# A nanobody against a biotin/lipoyl-containing protein, mutation by mutation

The surface covered by this nanobody was a patch of β-strands and neighboring loops, with aliphatic side chains lying among acidic ones. It belonged to a biotin/lipoyl-containing protein from Bacilli, and the sequence used may represent a single domain. Every structure and binding outcome described here was computed, and none came from an experiment.

Target sequence: TFKTRLKAEPTNREQIGATMSGSVLDVLVKKGDNVKKGDTLMITEAMKMETAIEARFDGEVAHVYVSSVDTISSFDLLIEVTEK

Starting nanobody: EVQLVESGGGVVQPGGSLRLSCAASGFADSNSRMHWYRQAAGIERELIAAIGRDDNTHYVDSVKGRFTISRDNSENTMYLQMNSLRAEDTGLYYCARLSDYRYGGYPAPSASKSWGQGTLVTVSS

In silico complex, binder last:
Amino acid sequence: TFKTRLKAEPTNREQIGATMSGSVLDVLVKKGDNVKKGDTLMITEAMKMETAIEARFDGEVAHVYVSSVDTISSFDLLIEVTEK
Amino acid sequence: EVQLVESGGGVVQPGGSLRLSCAASGFADSNSRMHWYRQAAGIERELIAAIGRDDNTHYVDSVKGRFTISRDNSENTMYLQMNSLRAEDTGLYYCARLSDYRYGGYPAPSASKSWGQGTLVTVSS
Repeated sequence: TFKTRLKAEPTNREQIGATMSGSVLDVLVKKGDNVKKGDTLMITEAMKMETAIEARFDGEVAHVYVSSVDTISSFDLLIEVTEK
Repeated sequence: EVQLVESGGGVVQPGGSLRLSCAASGFADSNSRMHWYRQAAGIERELIAAIGRDDNTHYVDSVKGRFTISRDNSENTMYLQMNSLRAEDTGLYYCARLSDYRYGGYPAPSASKSWGQGTLVTVSS
């Protein structure tokens, strides 16, 4: 059995999606955490490069859809942050 | 400069066990998030296990229940206990570290990694 991941809606600023296929190296936040613009939310690895995914605005983490070691594909929904 | 040295690989029969070590040298105090990767012939290196700052562990499905990642921060060493080994576990095993991140506006971590030579695990009859 394999899982089908939701895709981030490109026009929904509260949804953060994967930019390319890769792996989740670490998730630094959990549901309910308050975040500020620029905070690192998770680290991914694609094409042998680590990339930080950062909060786009101040807010609260509404959902986290992935965990460390997960394989992800382009546009997979990773995190949802409710804007303050 | 951080150097990571993998050890503990060898030849083992199916169903056997091995314990891999990942020793860090060249730094004293990194309480980093650390990872194990493996690379079978003809396949890209794959992430198989992770341990975080709070010692939370995560595993890919193919090793869950058989492999256990752990570490000893006083020895600056991470381990991978591999039980119930199968032929498909054969490959080079690498460790890597991800620098600790500070929450709350801290700059993104360095993207670069130091790779060691790996330690070879061969599971065959």

Numbering ran sequentially along each chain rather than following an antibody scheme. In the starting model, the binder's first complementarity-determining region (CDR1) used Arg33 to form a salt bridge with target Asp26 and His35 to hydrogen-bond to the backbone of target Leu25. Binder His58 in CDR2 joined framework Leu47 and Val60 around target Val69, while framework Tyr37 hydrogen-bonded to target Glu45. In CDR3, Leu98 and Tyr101 rested on target Ile43, and binder Lys113 paired with target Glu45 and Glu50.

Each trial mutated the best binder so far, called the template.

## Trial 1: Leu98Ile/Ala108Tyr

Both mutations fell in CDR3, where Leu98 lay against target Leu25, Ile43 and Glu50, and binder Ala108 had no consistent partner. Placed in the template, Leu98Ile/Ala108Tyr shifted predicted binding unfavorably. No reliable bound arrangement emerged. Isoleucine branches closer to the backbone than leucine and may have fitted poorly, although the bulky tyrosine could also have been responsible.

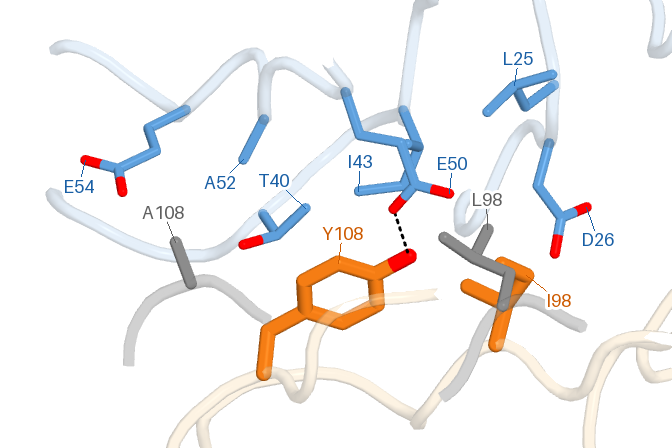
Leu98Ile/Ala108Tyr near target Leu25, Ile43 and Glu50, with old side chains in gray, new ones in orange and target residues in blue. Only one of the repeated predictions is pictured each time, with dashes for its possible hydrogen bonds; a bond that most other predictions lack is treated as absent in the text.

## Trial 2: Tyr103Trp/Ser110Asp

In CDR3, Tyr103 only grazed target Thr40, and binder Ser110 made no lasting contact. Modeling suggested that Tyr103Trp/Ser110Asp loosened binding relative to the template. The variant could not be placed with confidence, but an added negative charge was plausibly unwelcome near this acidic surface.

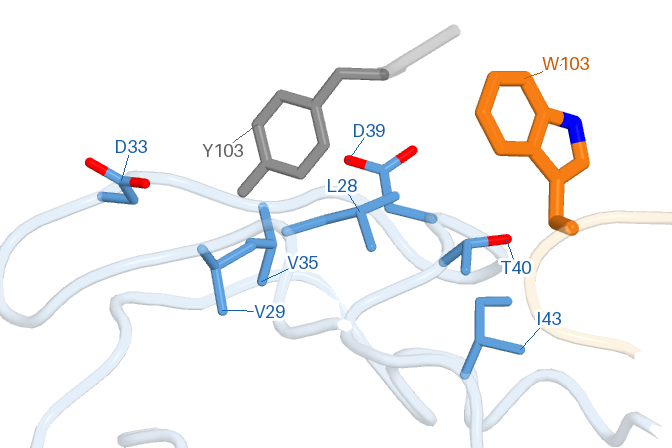
Tyr103Trp laid onto the template's pose, near target Leu28, Asp39 and Thr40.

## Trial 3: Leu98Tyr/Tyr103Val

This pair enlarged binder Leu98, which sat on target Leu25, Ile43 and Glu50, and shrank binder Tyr103 beside target Thr40. Leu98Tyr/Tyr103Val made for a worse predicted binder. Its docking was uncertain, so crowding of the aliphatic patch by the new ring remained only a possibility.

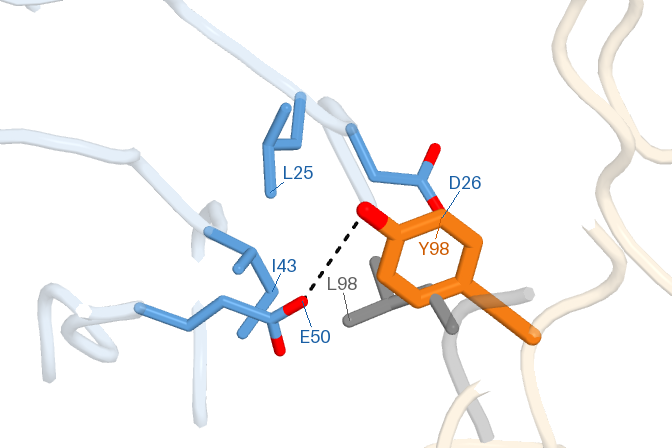
Leu98Tyr with target Leu25, Asp26, Ile43 and Glu50.

## Trial 4: His58Tyr/Tyr59Ile

In CDR2, His58 leaned on target Ser68 and Val69, and binder Tyr59 just brushed that valine. For the His58Tyr/Tyr59Ile variant, the predicted affinity declined. There was no dependable complex to inspect. A larger ring at position 58 may have suited the target loop less well, but the two mutations could not be separated.

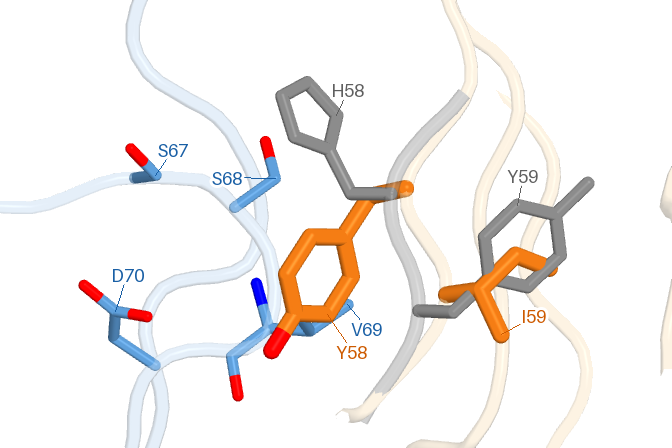
His58Tyr/Tyr59Ile laid onto the template's pose, beside target Ser67, Ser68, Val69 and Asp70.

## Trial 5: His58Asn/Pro107Arg

Binder His58, against target Ser68 and Val69, changed together with CDR3 Pro107, which had no regular partner. In the template, His58Asn/Pro107Arg shifted predicted binding favorably, and both mutations were carried forward.

Asn58 kept the histidine's contacts, and Arg107 reached target Thr51. Nearby, the backbone of binder Gly105 hydrogen-bonded to target Glu54, binder Ala108 paired backbones with target Glu50, and binder Pro109 settled on target Met49. Proline restricts backbone geometry, so replacing it may have let CDR3 lie along the target strand, though asparagine may also have contributed.

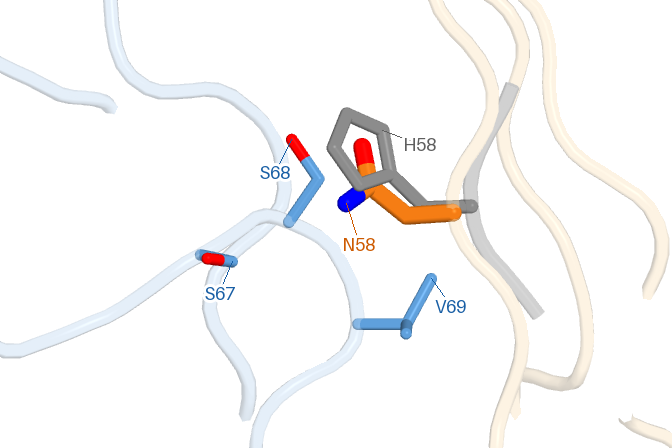
His58Asn beside target Ser67, Ser68 and Val69.

## Trial 6: Asn58Leu/Arg102Met

Binder Asn58 contacted target Ser68 and Val69, while CDR3 Arg102 skimmed target Gly38 and Thr40. The calculations suggested that Asn58Leu/Arg102Met loosened binding greatly, and they gave no trustworthy pose. Both mutations traded polar groups for hydrophobic ones, perhaps a poor exchange beside a polar, negatively charged surface.

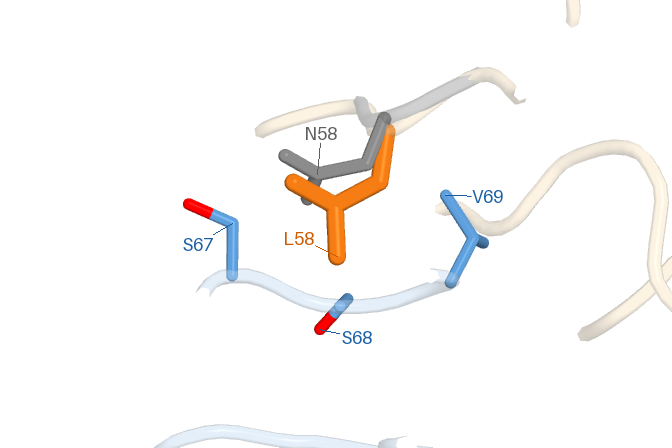
Asn58Leu laid onto the template's pose, with target Ser67, Ser68 and Val69.

## Trial 7: Gly105Leu

CDR3 Gly105 used its backbone to hydrogen-bond to target Glu54. Gly105Leu was predicted to make a worse binder. The leucine found no stable contact, and the backbone bond between binder Ala108 and target Glu50 also disappeared. Glycine allows backbone angles that leucine disfavors, and the loop probably relied on that freedom.

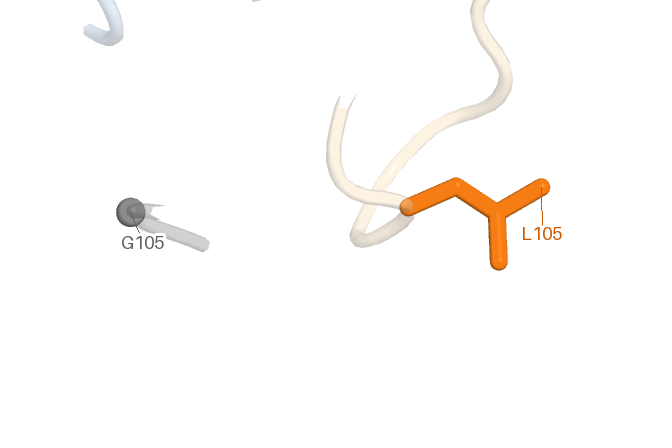
Gly105Leu with the old binder laid onto the new pose and no target residue close enough to draw.

## Trial 8: Ser99Arg

Ser99, early in CDR3, had no steady hold on the target. For the Ser99Arg variant, the computed affinity improved, and it became the template. Arg99 formed a salt bridge with target Glu50. The likely advantage was a long, positive side chain that could reach a carboxylate beyond serine's range.

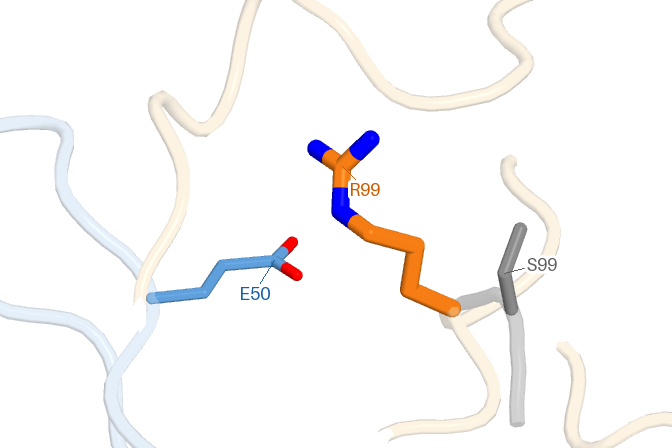
Ser99Arg with target Glu50.

## Trial 9: Arg33Gln/Arg102Thr

CDR1 Arg33 made a salt bridge with target Asp26, and CDR3 Arg102 by now rested on target Leu28. Introduced into the template, Arg33Gln/Arg102Thr shifted predicted binding sharply for the worse. The bound geometry was unresolved. Removing two positive charges, one of them directly paired, probably weakened attraction to the acidic face.

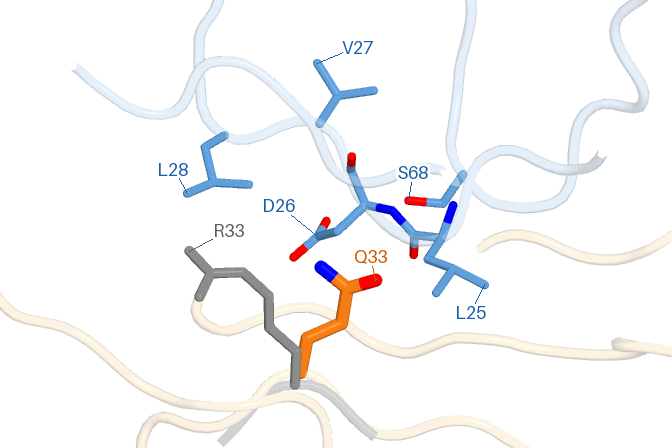
Arg33Gln laid onto the template's pose, near target Leu25, Asp26 and Ser68.

## Trial 10: Arg33Lys/Tyr106Lys

Binder Arg33 paired with target Asp26, while CDR3 Tyr106 shared a backbone hydrogen bond with target Ala52. The modeled complex suggested that Arg33Lys/Tyr106Lys tightened binding, and both lysines entered the template.

Lys33 preserved the salt bridge and added a hydrogen bond to target Ser68. Lys106 kept the backbone bond and lay against target Glu54, forming another salt bridge. Better charge matching was a plausible explanation, although neither mutation was tested alone.

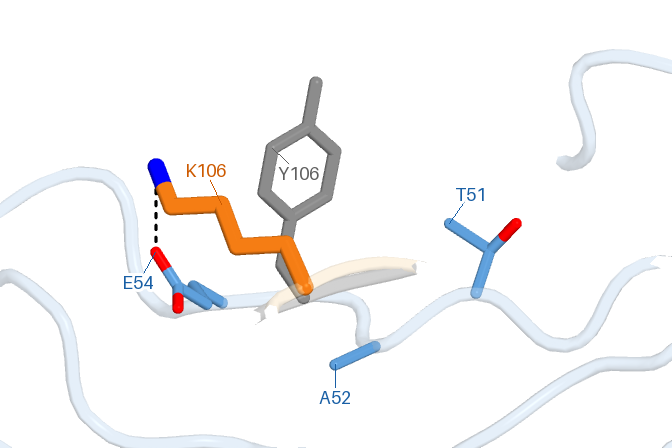
Tyr106Lys with target Thr51, Ala52 and Glu54.

## Trial 11: Ser110Lys

CDR3 Ser110 now hydrogen-bonded to target Glu45 and nestled against target Lys48, gripping its backbone through both main chain and hydroxyl. Ser110Lys made for a poorer binder in the prediction. Lys110 held none of these contacts, and binder Tyr101 lost its backbone bond to target Thr40, although binder Tyr37 gained packing against target Glu45. A small hydrogen-bonding residue apparently mattered more here than extra positive charge.

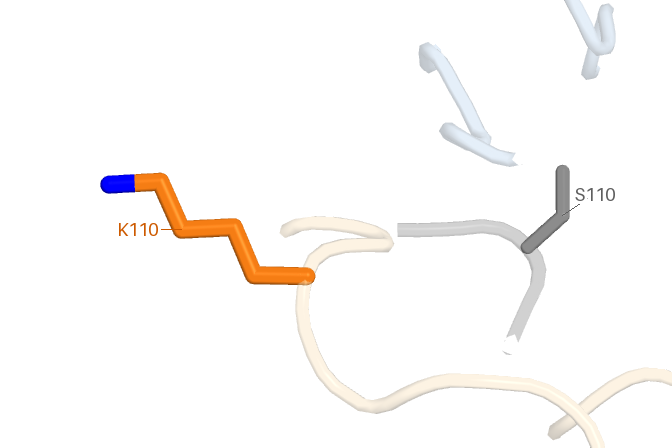
Ser110Lys with the old binder laid onto the new pose and no target residue near enough to show.

## Trial 12: Arg102Tyr/Ser110Pro

Binder Arg102 touched target Leu28, and binder Ser110 held target Glu45 and Lys48. With Arg102Tyr/Ser110Pro, the expected affinity fell. Both new residues made only glancing contacts. Binder Ala111 gained a backbone bond with target Glu50, but those from binder Tyr101 and Lys106 to target Thr40 and Ala52 were lost. Proline lacks both a hydroxyl and a backbone NH, which may have forced the loop to realign.

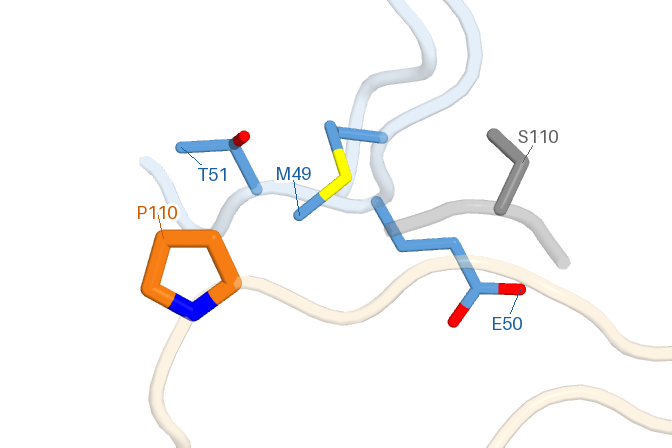
Ser110Pro near target Met49, Glu50 and Thr51, with the old binder laid onto the new pose.

## Trial 13: His35Tyr/Lys106Tyr

CDR1 His35 lay on target Leu25 and bonded to its backbone, while binder Lys106 engaged target Ala52 and Glu54. Placed in the template, His35Tyr/Lys106Tyr shifted computed binding very unfavorably. Tyr35 kept the histidine's contacts, but Tyr106 lost both the backbone bond and the salt bridge. Binder Arg102 also left target Leu28. These losses seemingly outweighed a salt bridge gained between binder Lys113 and target Glu45.

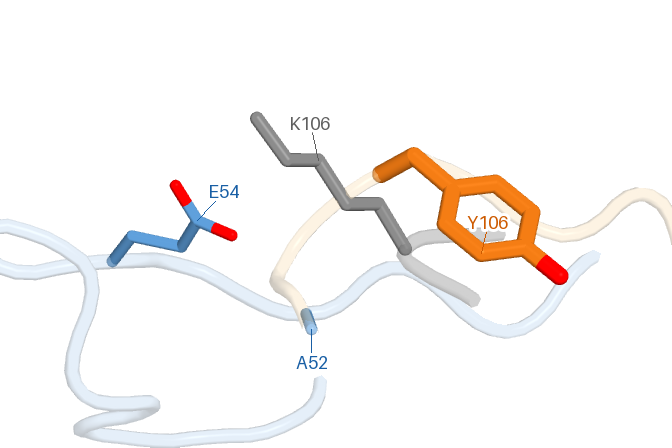
Lys106Tyr with target Ala52 and Glu54.

## Trial 14: Asn58Tyr/Lys106Gln

Binder Asn58 sat against target Ser68 and Val69, and binder Lys106 was tied to target Ala52 and Glu54. The modeled complex indicated that Asn58Tyr/Lys106Gln loosened binding. Tyr58 kept the same partners, but the nanobody shifted, Gln106 disengaged, and binder Ala108 lost its backbone bond to target Glu50. Binder Arg107 left target Met49 and met target Glu54. Added bulk, lost charge or both could have driven the movement.

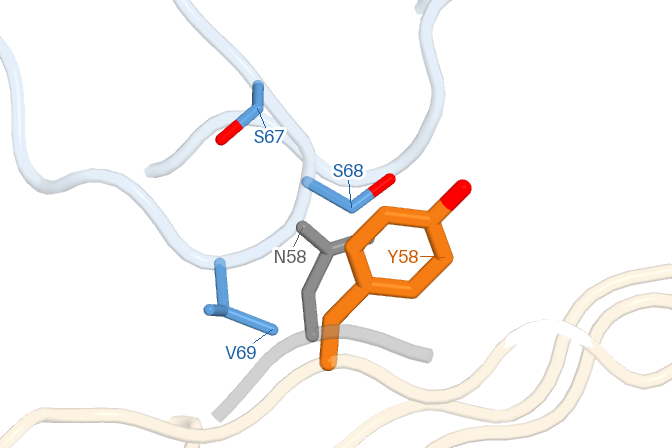
Asn58Tyr beside target Ser67, Ser68 and Val69.

## Trial 15: His35Tyr

Binder His35, the partner of target Leu25, was next mutated alone. His35Tyr made for a worse predicted binder. Tyr35 retained the local contacts, and binder Tyr37 and Lys113 gained interactions with target Glu45, but binder Leu98 came away from target Leu25, Asp26 and Ile43. The larger ring may have displaced this neighbor. The penalty was smaller than in trial 13, implying that Lys106Tyr had added to the loss there.

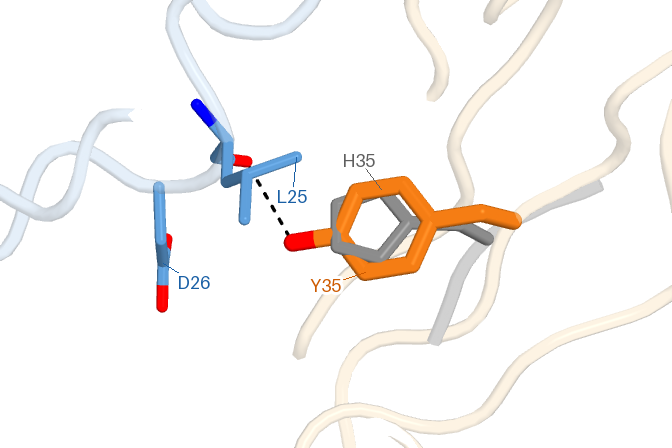
His35Tyr with target Leu25 and Asp26.

## Trial 16: Ala50Leu/Tyr101Asp

CDR2 Ala50 scarcely reached target Ser68 and Val69. CDR3 Tyr101 covered target Ile43, Glu50 and Ala52, and hydrogen-bonded to target Glu50 and Thr40. For Ala50Leu/Tyr101Asp, the predicted affinity dropped steeply, and no credible pose was found. Aspartate removed a broad ring and would have put negative charge near target Glu50, a likely liability whatever the leucine contributed.

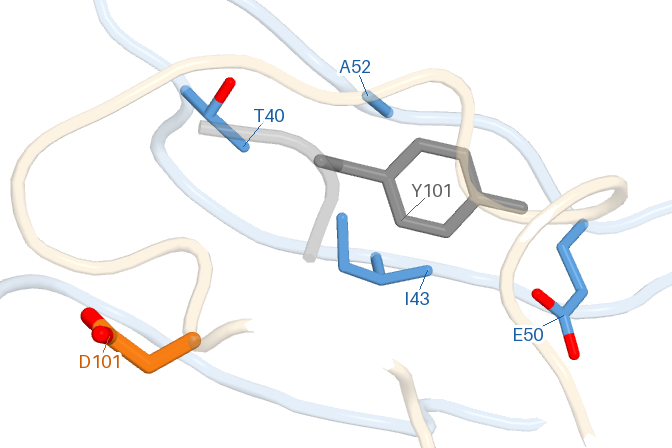
Tyr101Asp laid onto the template's pose, with target Thr40, Ile43, Glu50 and Ala52.

## Trial 17: Ala50Asp/Leu98Tyr

Binder Ala50 lay at the fringe of target Ser68 and Val69, while binder Leu98 fitted against target Leu25, Asp26 and Ile43. In the template, Ala50Asp/Leu98Tyr caused a large unfavorable shift in predicted binding.

Binder Asp50 hydrogen-bonded to target Ser68 and met target Val69, but the nanobody moved, leaving its Tyr98 on target Ile43 and Glu50. Binder His35 and Tyr101 both lost contacts. The new hydrogen bond apparently could not compensate for disturbed packing around target Leu25.

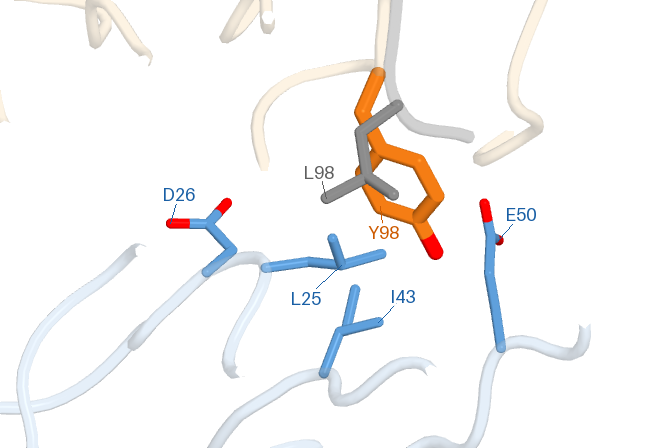
Leu98Tyr among target Leu25, Asp26, Ile43 and Glu50.

## Trial 18: Lys33Arg/Ala108Gly

Binder Lys33 engaged target Asp26 and Ser68, and binder Ala108 paired backbones with target Glu50. The model suggested that Lys33Arg/Ala108Gly loosened binding substantially. Both positions kept their contacts, which therefore did not explain the result. Elsewhere, binder Tyr101 released target Thr40 and Ala52, and binder Arg102 left target Leu28, possibly because glycine made CDR3 more flexible.

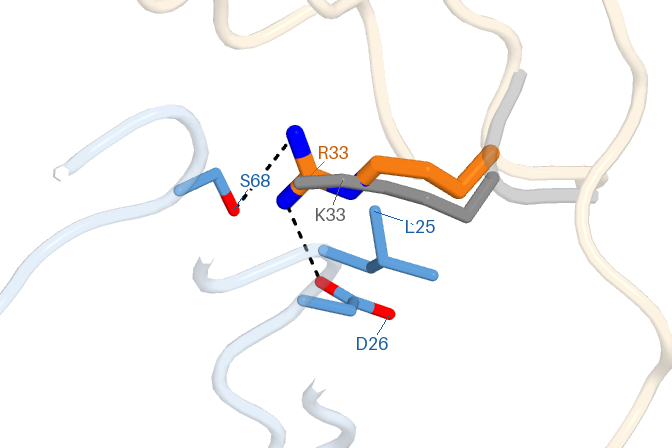
Lys33Arg with target Leu25, Asp26 and Ser68.

## Trial 19: Lys106His/Ala108His

Binder Lys106 and Ala108 bonded to the backbones of target Ala52 and Glu50, respectively, and the lysine also paired with target Glu54. Lys106His/Ala108His made for an essentially unchanged binder in the prediction, so the template was kept. Both backbone bonds survived, and His106 packed against target Ala52 in place of the salt bridge. That bridge thus seemed dispensable in this combination, where backbone pairing held.

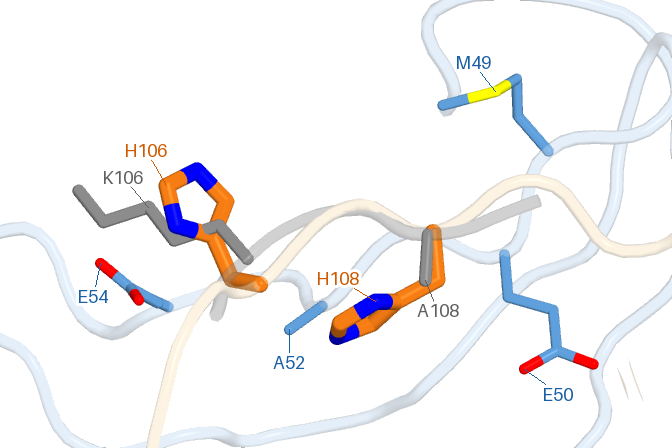
Lys106His/Ala108His along target Met49, Glu50, Ala52 and Glu54.

## The resulting design and what the target favored

The best design came from trial 10 and carried Arg33Lys/His58Asn/Ser99Arg/Tyr106Lys/Pro107Arg. It was predicted to bind far better than the starting nanobody, with a confidently modeled interface.

Final nanobody: EVQLVESGGGVVQPGGSLRLSCAASGFADSNSKMHWYRQAAGIERELIAAIGRDDNTNYVDSVKGRFTISRDNSENTMYLQMNSLRAEDTGLYYCARLRDYRYGGKRAPSASKSWGQGTLVTVSS

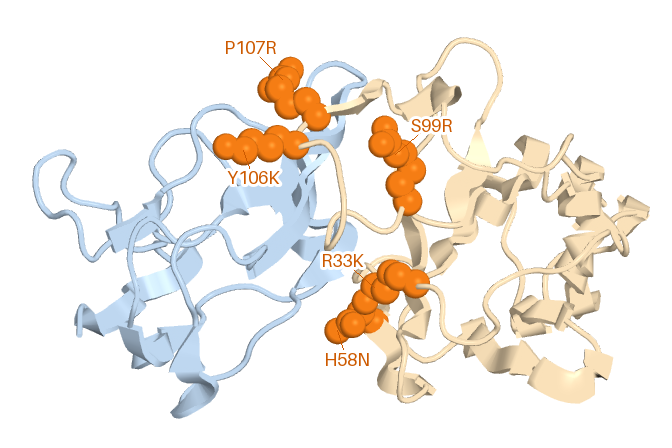
The final complex, with the target in pale blue, the binder in pale orange and side chains that differ from the start as orange spheres.

The predictions favored a binder with His35, Leu98 and Tyr101 covering the hydrophobic patch at target Leu25 and Ile43. Beside target Val69, they favored a compact, polar Asn58 on the binder, supported by framework Leu47 and Val60. Positive charge suited positions facing acids: binder Lys33, Lys106 and Lys113 met target Asp26, Glu54 and Glu50, respectively. Binder Arg99 also helped, although its salt bridge was not among the final model's contacts.

They also favored a CDR3 that ran along the target backbone, with binder positions 106, 108 and 110 bonded to target Ala52, Glu50 and Lys48. That arrangement appeared to need a flexible glycine at 105 and a small, hydrogen-bonding serine at 110.

The clearest changes to avoid, each tested alone, were bulkier residues at binder positions 35, 105 and 110. Paired mutations argued less directly against reshaping Leu98, enlarging Asn58, removing the positive charges at 33 and 102, putting glycine at 108, or adding aspartates opposite this already acidic surface.